# Mutating a nanobody against a VapC family toxin

The target was a type II toxin-antitoxin system VapC family toxin from a Deltaproteobacteria bacterium.

Target sequence: MVVLDTCAWLWMCSESTKLSRAAREAITREQRHDGLVVSIISAWEIAKLVQKAKLSFSIPCSEWIEGAVRADGVTMHPLTPEICVESTELPGVFHGDPADQLIVATARLLGAPVVTGDRKIRDYAHVATLW

Starting nanobody, numbered sequentially along the chain: QVQLVESGGGLVQAGGSLRLSCTASGRTFGTLGFAWFRQAPGKERDRVSAISGGLSIPWYHDSVKGRFTISRDNAKNTVYLQMNSLKPEDTAVYYCAAEEVGLTDSGSGYQYWGQGTQVTVSS

Co-folded model of the target and the binder:
Amino acid sequence: MVVLDTCAWLWMCSESTKLSRAAREAITREQRHDGLVVSIISAWEIAKLVQKAKLSFSIPCSEWIEGAVRADGVTMHPLTPEICVESTELPGVFHGDPADQLIVATARLLGAPVVTGDRKIRDYAHVATLW
Amino acid sequence: QVQLVESGGGLVQAGGSLRLSCTASGRTFGTLGFAWFRQAPGKERDRVSAISGGLSIPWYHDSVKGRFTISRDNAKNTVYLQMNSLKPEDTAVYYCAAEEVGLTDSGSGYQYWGQGTQVTVSS
Repeated sequence: MVVLDTCAWLWMCSESTKLSRAAREAITREQRHDGLVVSIISAWEIAKLVQKAKLSFSIPCSEWIEGAVRADGVTMHPLTPEICVESTELPGVFHGDPADQLIVATARLLGAPVVTGDRKIRDYAHVATLW
Repeated sequence: QVQLVESGGGLVQAGGSLRLSCTASGRTFGTLGFAWFRQAPGKERDRVSAISGGLSIPWYHDSVKGRFTISRDNAKNTVYLQMNSLKPEDTAVYYCAAEEVGLTDSGSGYQYWGQGTQVTVSS
């Protein structure tokens, strides 16, 4: 089981070369076991990037998100009250934005690593990462 | 650089079918999103159908939903538009366009365009 951060999910669904080799191998392995977890906050982040004209798709954003949540091996994880509280009580110092905090909290409560190229998450001592 | 070449246009009677092809040359085909646009004389260019890169998620404008089918064949670097139950109002020049998904500073736009293929539907 792995948690994908927003960019890792985006690049997996787009078959982008921006995924590292280790991330691609981990994703392929976990797909066979339905072991890819994506926080629902990542769907919001993608919609925000489209709103800000920082990301575009050949299809409407809503259609892309509906297809991407059904990607092979992916389970969308809700923002439970427990995750919300954990995200504000992360041990040590974490420099990520609120969406990163929710993703890290999700991974910590699941006992799963985060697939991420984001240095702020990779440098955080209290969650395992893959990249 | 990606180059797009459309084919399959022509004259067809109402109720008939045509299959448009868009062959891409150049870099990575599978990561490109594709769209078909059409433009009738004196009208604005409209997006008719699209297919995402990677997952190949299709989309259709309401005016063609149920009649047109977009698909892609990665082995042939080709995107297809199967057009069934054609109507005179489908008469237009059809353009293939392509876009790489990515984070950008300037927003979106289809970066690559074909020259277009004429579709004429007679009553």

All structures and effects described here came from computational prediction, and none was measured.

## Glycine 30 to serine

Changing glycine 30 to serine in CDR1 left predicted affinity about the same. The glycine had only grazed the target's Glu15, whereas the serine hydrogen-bonded to it, and the nanobody's Ser108 gained a hydrogen bond to target Ser56. Neither brought a net benefit, so the starting design remained the current lead.

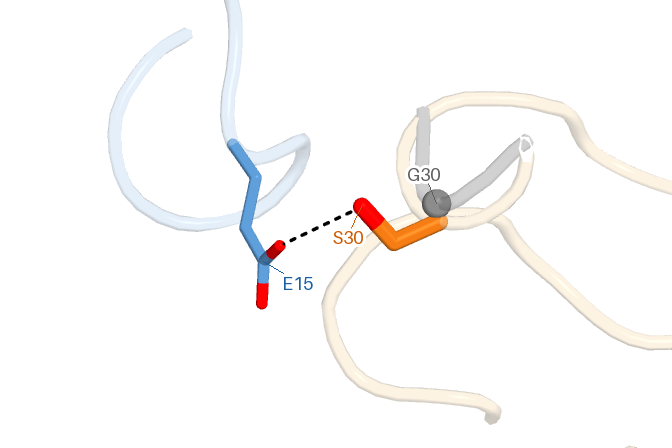
Glycine 30 to serine beside target Glu15, with the old residue in gray, the new one in orange and the target in blue. Throughout, dashed lines are the polar contacts of just the one model drawn; a bond that most other predictions lack is treated as absent in the text.

## Glycine 54 to phenylalanine

Mutating glycine 54 to phenylalanine in CDR2 decreased predicted affinity sharply. The glycine lay lightly against target Cys13, Ser14 and Glu15, probably with too little room for a ring. The mutant could not be docked reliably and was dropped.

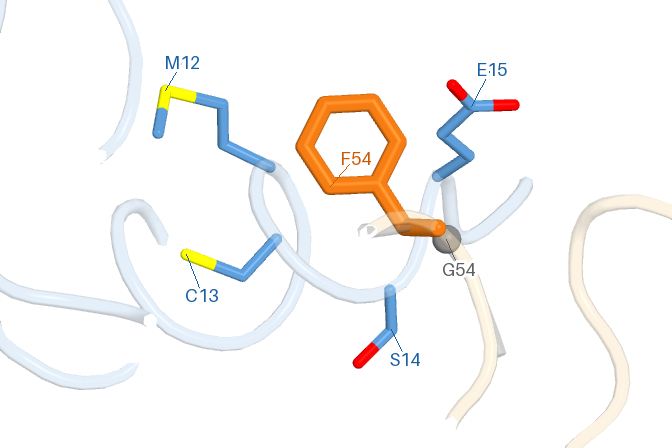
Glycine 54 to phenylalanine near target Met12, Cys13, Ser14 and Glu15.

## Glycine 54 to arginine

The mutation of glycine 54 to arginine also caused a large decrease in predicted affinity and was discarded. Arginine could in principle pair with target Glu15, but no trustworthy complex emerged. Two such different side chains faring alike suggested a limit on space, or a backbone shape that needed glycine.

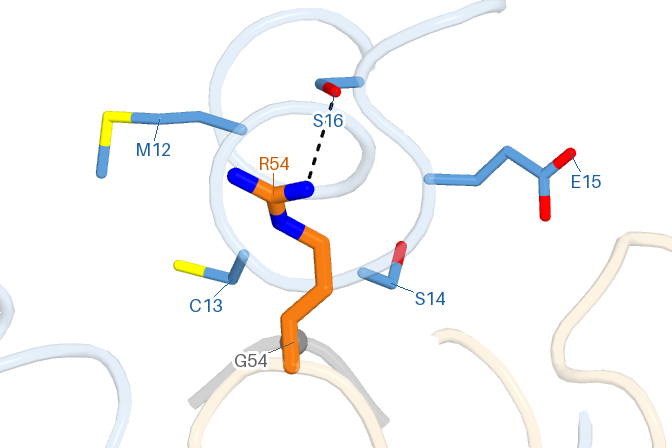
Glycine 54 to arginine alongside target residues Met12 through Ser16.

## Alanine 50 to threonine

With alanine 50 changed to threonine in CDR2, predicted affinity fell steeply. The alanine had just reached target Ser58 and Ile59, and a branched side chain may have crowded that close approach. The mutant's binding mode was uncertain, and alanine stayed.

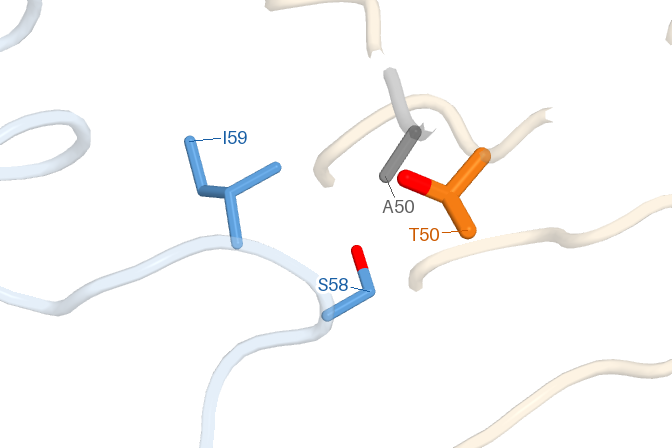
Alanine 50 to threonine next to target Ser58 and Ile59.

## Threonine 31 to serine, leucine 55 to proline, threonine 104 to valine and glycine 107 to aspartate

This mutant combined threonine 31 to serine, leucine 55 to proline, threonine 104 to valine and glycine 107 to aspartate, and predicted affinity decreased greatly. In the current lead, Thr31 rested on target Glu15, while Leu55, Thr104 and Gly107 made backbone hydrogen bonds to target Cys13, Lys54 and Ala53, respectively.

Proline lacks an amide hydrogen and restricts the backbone, making it a plausible culprit. Without a dependable structure or separate mutants, though, the cause stayed open. The set was dropped.

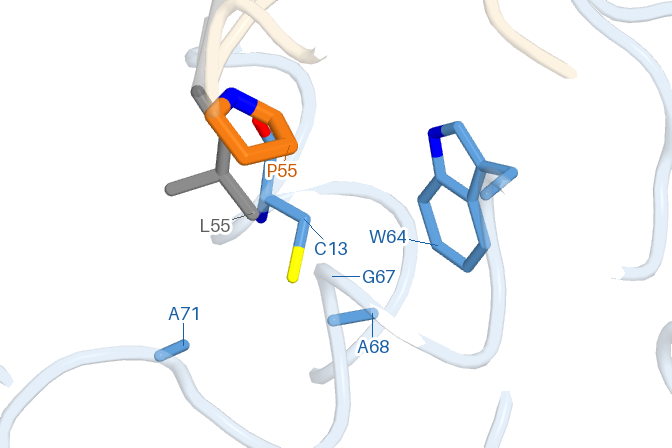
Leucine 55 to proline among target Cys13, Trp64, Gly67, Ala68 and Ala71.

## Threonine 31 to serine and threonine 104 to serine

Pairing threonine 31 to serine in CDR1 with threonine 104 to serine in CDR3 increased predicted affinity. Each mutation removed a methyl group and kept a hydroxyl. Ser31 touched target Ser14 and Glu15 only faintly, where threonine had packed against Glu15, and Ser104 preserved the backbone bond to target Lys54. These contacts did not explain the gain. Both serines entered the current lead.

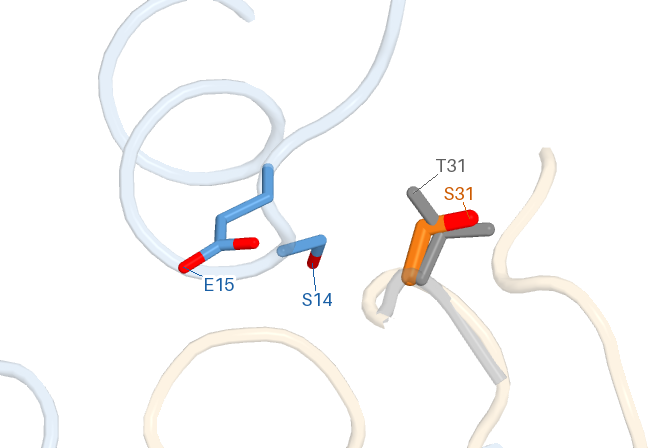
Threonine 31 to serine by target Ser14 and Glu15.

## Serine 52 to threonine and leucine 55 to asparagine

Predicted affinity dropped heavily when serine 52 to threonine was combined with leucine 55 to asparagine. In CDR2, Ser52 had sat against target Ile59, and Leu55 against target Cys13 and Ala68. An added methyl may have crowded the first site, or a polar amide may have suited the second poorly. No credible complex was predicted, and neither mutation was kept.

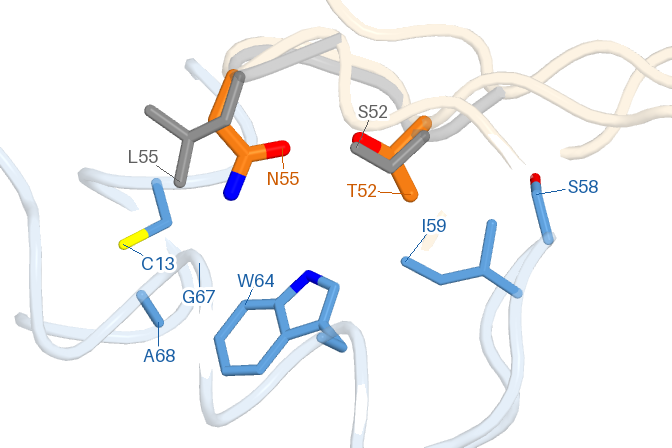
Leucine 55 to asparagine and serine 52 to threonine, with target Cys13, Ser58, Ile59 and Ala68.

## Glycine 102 to serine

Changing glycine 102 to serine in CDR3 increased predicted affinity. Both residues merely brushed the target's Trp11, Lys54 and Leu55, and a faint contact with target Lys18 disappeared. With no new interaction to account for the gain, one possibility was that the less flexible serine steadied the loop. This mutant became the current lead.

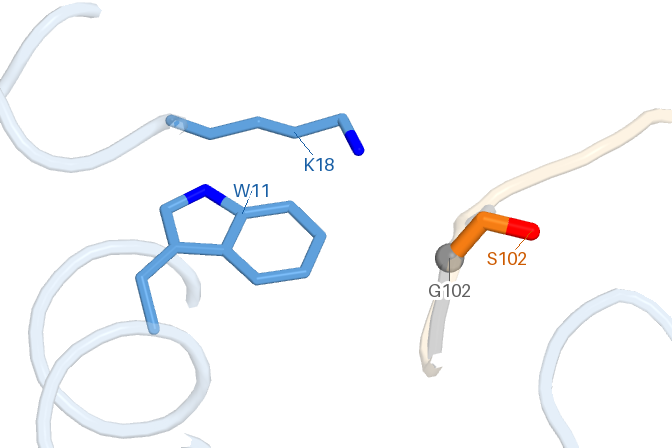
Glycine 102 to serine near target Trp11 and Lys18.

## Leucine 103 to isoleucine, glycine 107 to leucine, serine 108 to threonine and glycine 109 to proline

Together, leucine 103 to isoleucine, glycine 107 to leucine, serine 108 to threonine and glycine 109 to proline increased predicted affinity. Within CDR3, Leu103 had packed against target Trp11 and Leu55, whereas isoleucine met a hydrophobic cluster of target Leu10, Trp11 and Leu49. Position 107 traded its backbone bond to target Ala53 for packing along the target loop from Ala53 to Ser56.

Thr108 lost the serine's backbone-mediated bond to target Ser56, which Pro109 only skimmed, as the glycine had. The nanobody's Glu99 also lost its hold on target Phe57. Better nonpolar packing and a stiffer loop may have outweighed these losses, though no single mutation could be credited. All four were carried forward.

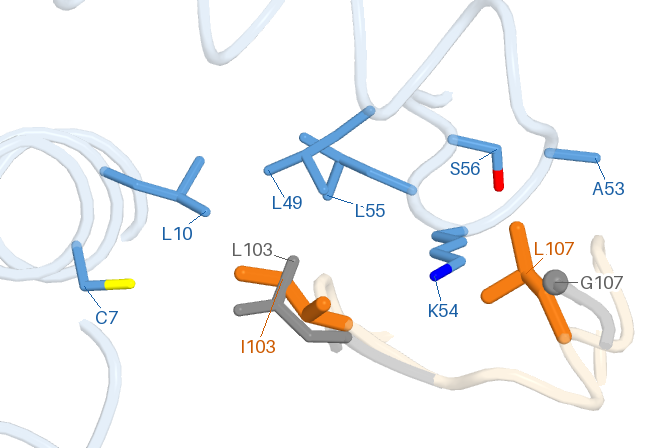
Leucine 103 to isoleucine and glycine 107 to leucine, with target Leu10, Leu49 and Ala53 through Ser56.

## Leucine 55 to phenylalanine

Mutating leucine 55 to phenylalanine decreased predicted affinity. The ring kept leucine's packing against target Cys13 and Ala68 and reached Gly67 and Ala71 as well, but the backbone hydrogen bond to Cys13 was gone. The extra bulk may have nudged CDR2 out of position, and leucine stayed.

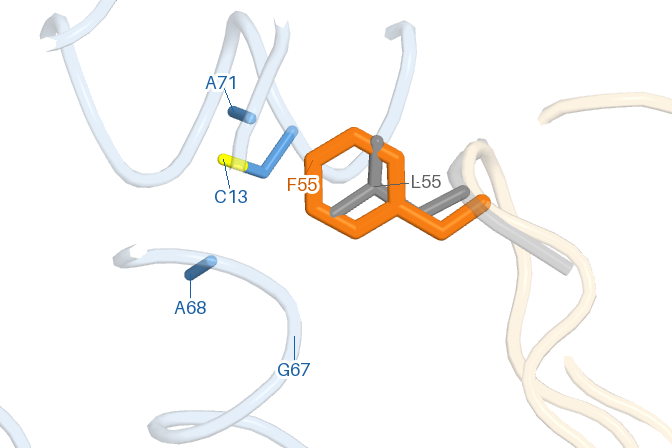
Leucine 55 to phenylalanine against target Cys13, Gly67, Ala68 and Ala71.

## Isoleucine 57 to leucine

Predicted affinity was essentially unchanged by isoleucine 57 to leucine in CDR2. Both isomers lay against target Ile59 and Gly67, and leucine also reached Trp64. The site seemed tolerant of either shape, and the current lead kept isoleucine.

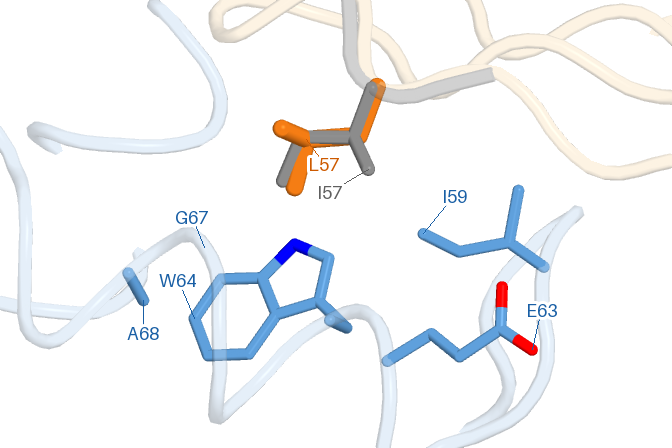
Isoleucine 57 to leucine near target Ile59, Trp64 and Gly67.

## Leucine 55 to histidine and tyrosine 110 to valine

Combining leucine 55 to histidine with tyrosine 110 to valine produced a large decrease in predicted affinity. His55 touched target Cys13 and Ala71 but, like phenylalanine, lost the backbone bond to Cys13. In CDR3, Tyr110 had packed on target Ser58 and hydrogen-bonded to its backbone, while the shorter valine made no lasting contact. The nanobody's Glu99 lost its own bond to that backbone too. Either mutation could have been responsible, and both were dropped.

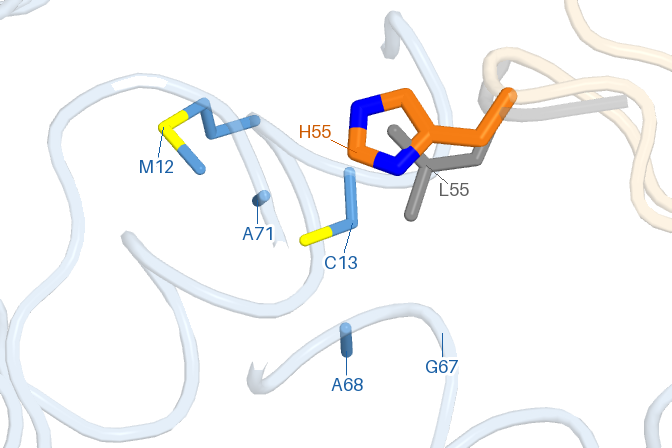
Leucine 55 to histidine beside target Cys13, Ala68 and Ala71.

## Glycine 54 to tyrosine

Changing glycine 54 to tyrosine decreased predicted affinity severely. The ring pressed on target Cys13, Ser14 and Glu15, which glycine had only grazed, and the nanobody's neighboring Leu55 lost its backbone bond to Cys13. Bulk here probably displaced the loop, which would also fit the phenylalanine and arginine results. Glycine was retained.

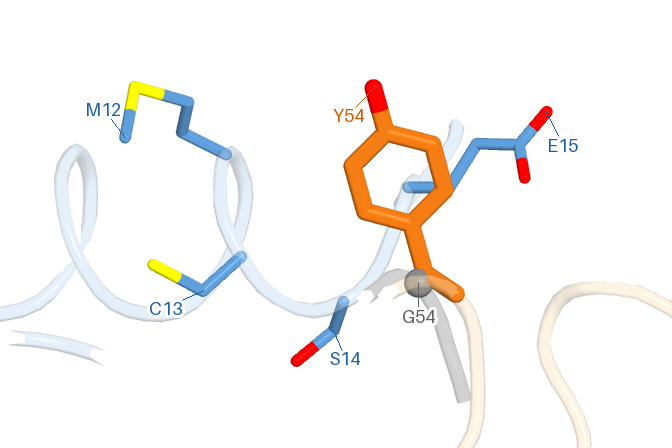
Glycine 54 to tyrosine against target Cys13, Ser14 and Glu15.

## Alanine 50 to leucine and glutamate 99 to threonine

A steep decrease in predicted affinity followed alanine 50 to leucine together with glutamate 99 to threonine. Ala50 had fitted against target Ser58 and Ile59, while Glu99 in CDR3 hydrogen-bonded to target Ser56 and the Ser58 backbone. Leucine may have been too big, echoing threonine at position 50, and Thr99 may have been too short for those bonds. The mutant gave no reliable structure to check either idea and was set aside.

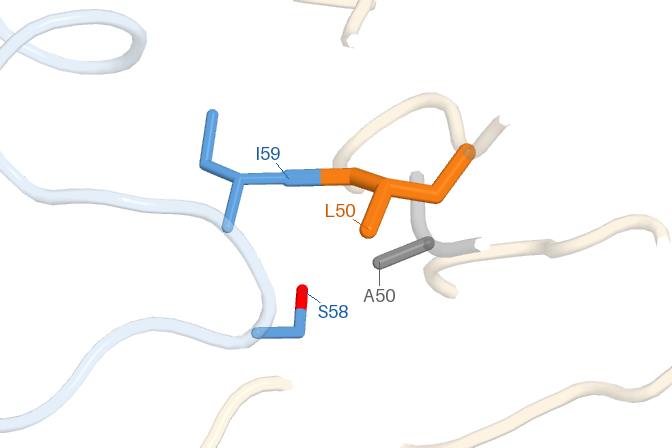
Alanine 50 to leucine next to target Ser58 and Ile59.

## Tyrosine 110 to phenylalanine

Mutating tyrosine 110 to phenylalanine increased predicted affinity. Removing the hydroxyl cost the hydrogen bond to the target's Ser58 backbone, but the ring still packed on that residue. Meanwhile, the nanobody's Glu99 regained its packing and backbone bond with target Phe57, so the hydroxyl may have hindered that arrangement. Phe110 joined the current lead.

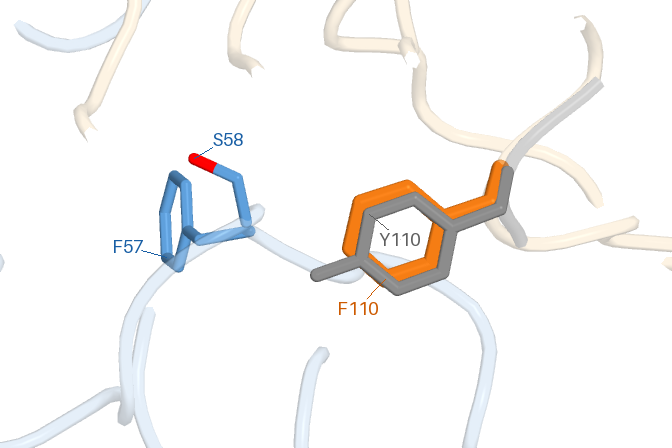
Tyrosine 110 to phenylalanine by target Phe57 and Ser58.

## Isoleucine 57 to histidine and glutamate 99 to glutamine

Isoleucine 57 to histidine, paired with glutamate 99 to glutamine, made little difference to predicted affinity. His57 stayed against target Ile59 and exchanged contact with Gly67 for packing and a hydrogen bond with Glu63. Gln99 kept the packing on target Phe57 and the bond to the Ser58 backbone, but lost the bonds to Ser56 and Phe57. Gains and losses may have canceled, and the current lead was unchanged.

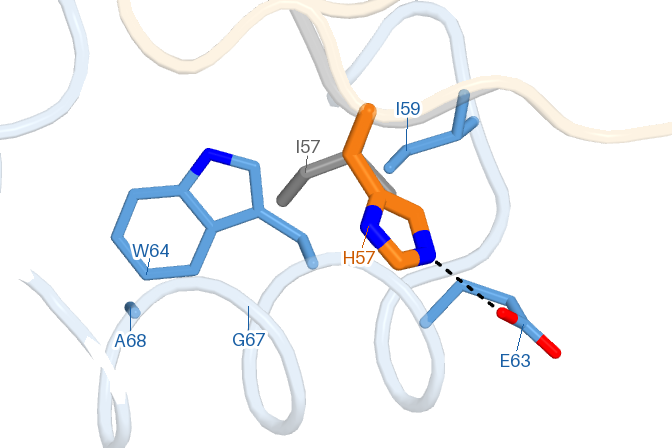
Isoleucine 57 to histidine near target Ile59, Glu63 and Gly67.

## The best design and what the target wanted

The best design carried Ser31, Ser102, Ile103, Ser104, Leu107, Thr108, Pro109 and Phe110. Its predicted affinity was far higher than the starting nanobody's, and its interface was modelled with confidence.

Final sequence: QVQLVESGGGLVQAGGSLRLSCTASGRTFGSLGFAWFRQAPGKERDRVSAISGGLSIPWYHDSVKGRFTISRDNAKNTVYLQMNSLKPEDTAVYYCAAEEVSISDSLTPFQYWGQGTQVTVSS

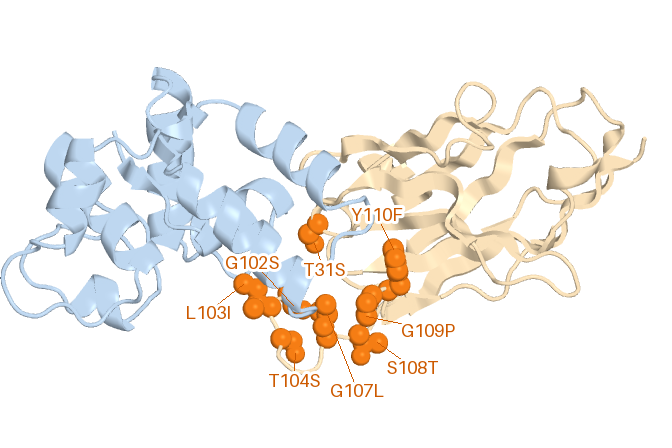
The final complex, with the target in pale blue, the nanobody in pale orange and the mutated side chains as orange spheres.

In CDR2, the predictions favored small residues and an undisturbed backbone: alanine at 50, glycine at 54 and leucine at 55, whose backbone bonded to target Cys13. Position 57 was more forgiving. The nanobody's Ser52 and Trp59 packed on target Ile59, and its Ile51 and framework Arg47 hydrogen-bonded to target Ser58, although none of these was changed in isolation.

In CDR3, the predictions favored serine at 102 and phenylalanine over tyrosine at 110, with a long polar residue at 99 reaching the target's Ser56 to Ser58 stretch. Aliphatic side chains at 101, 103 and 107 supplied packing around target Leu10, Trp11, Leu49 and Leu55, although the gains at 103 and 107 came only as part of a group. Target Lys54 was held by the backbone of Ser104 and a salt bridge from Asp105.

The predictions argued against enlarging positions 50 or 54, replacing the nanobody's Leu55, or adding contacts at the expense of the backbone bond to target Cys13.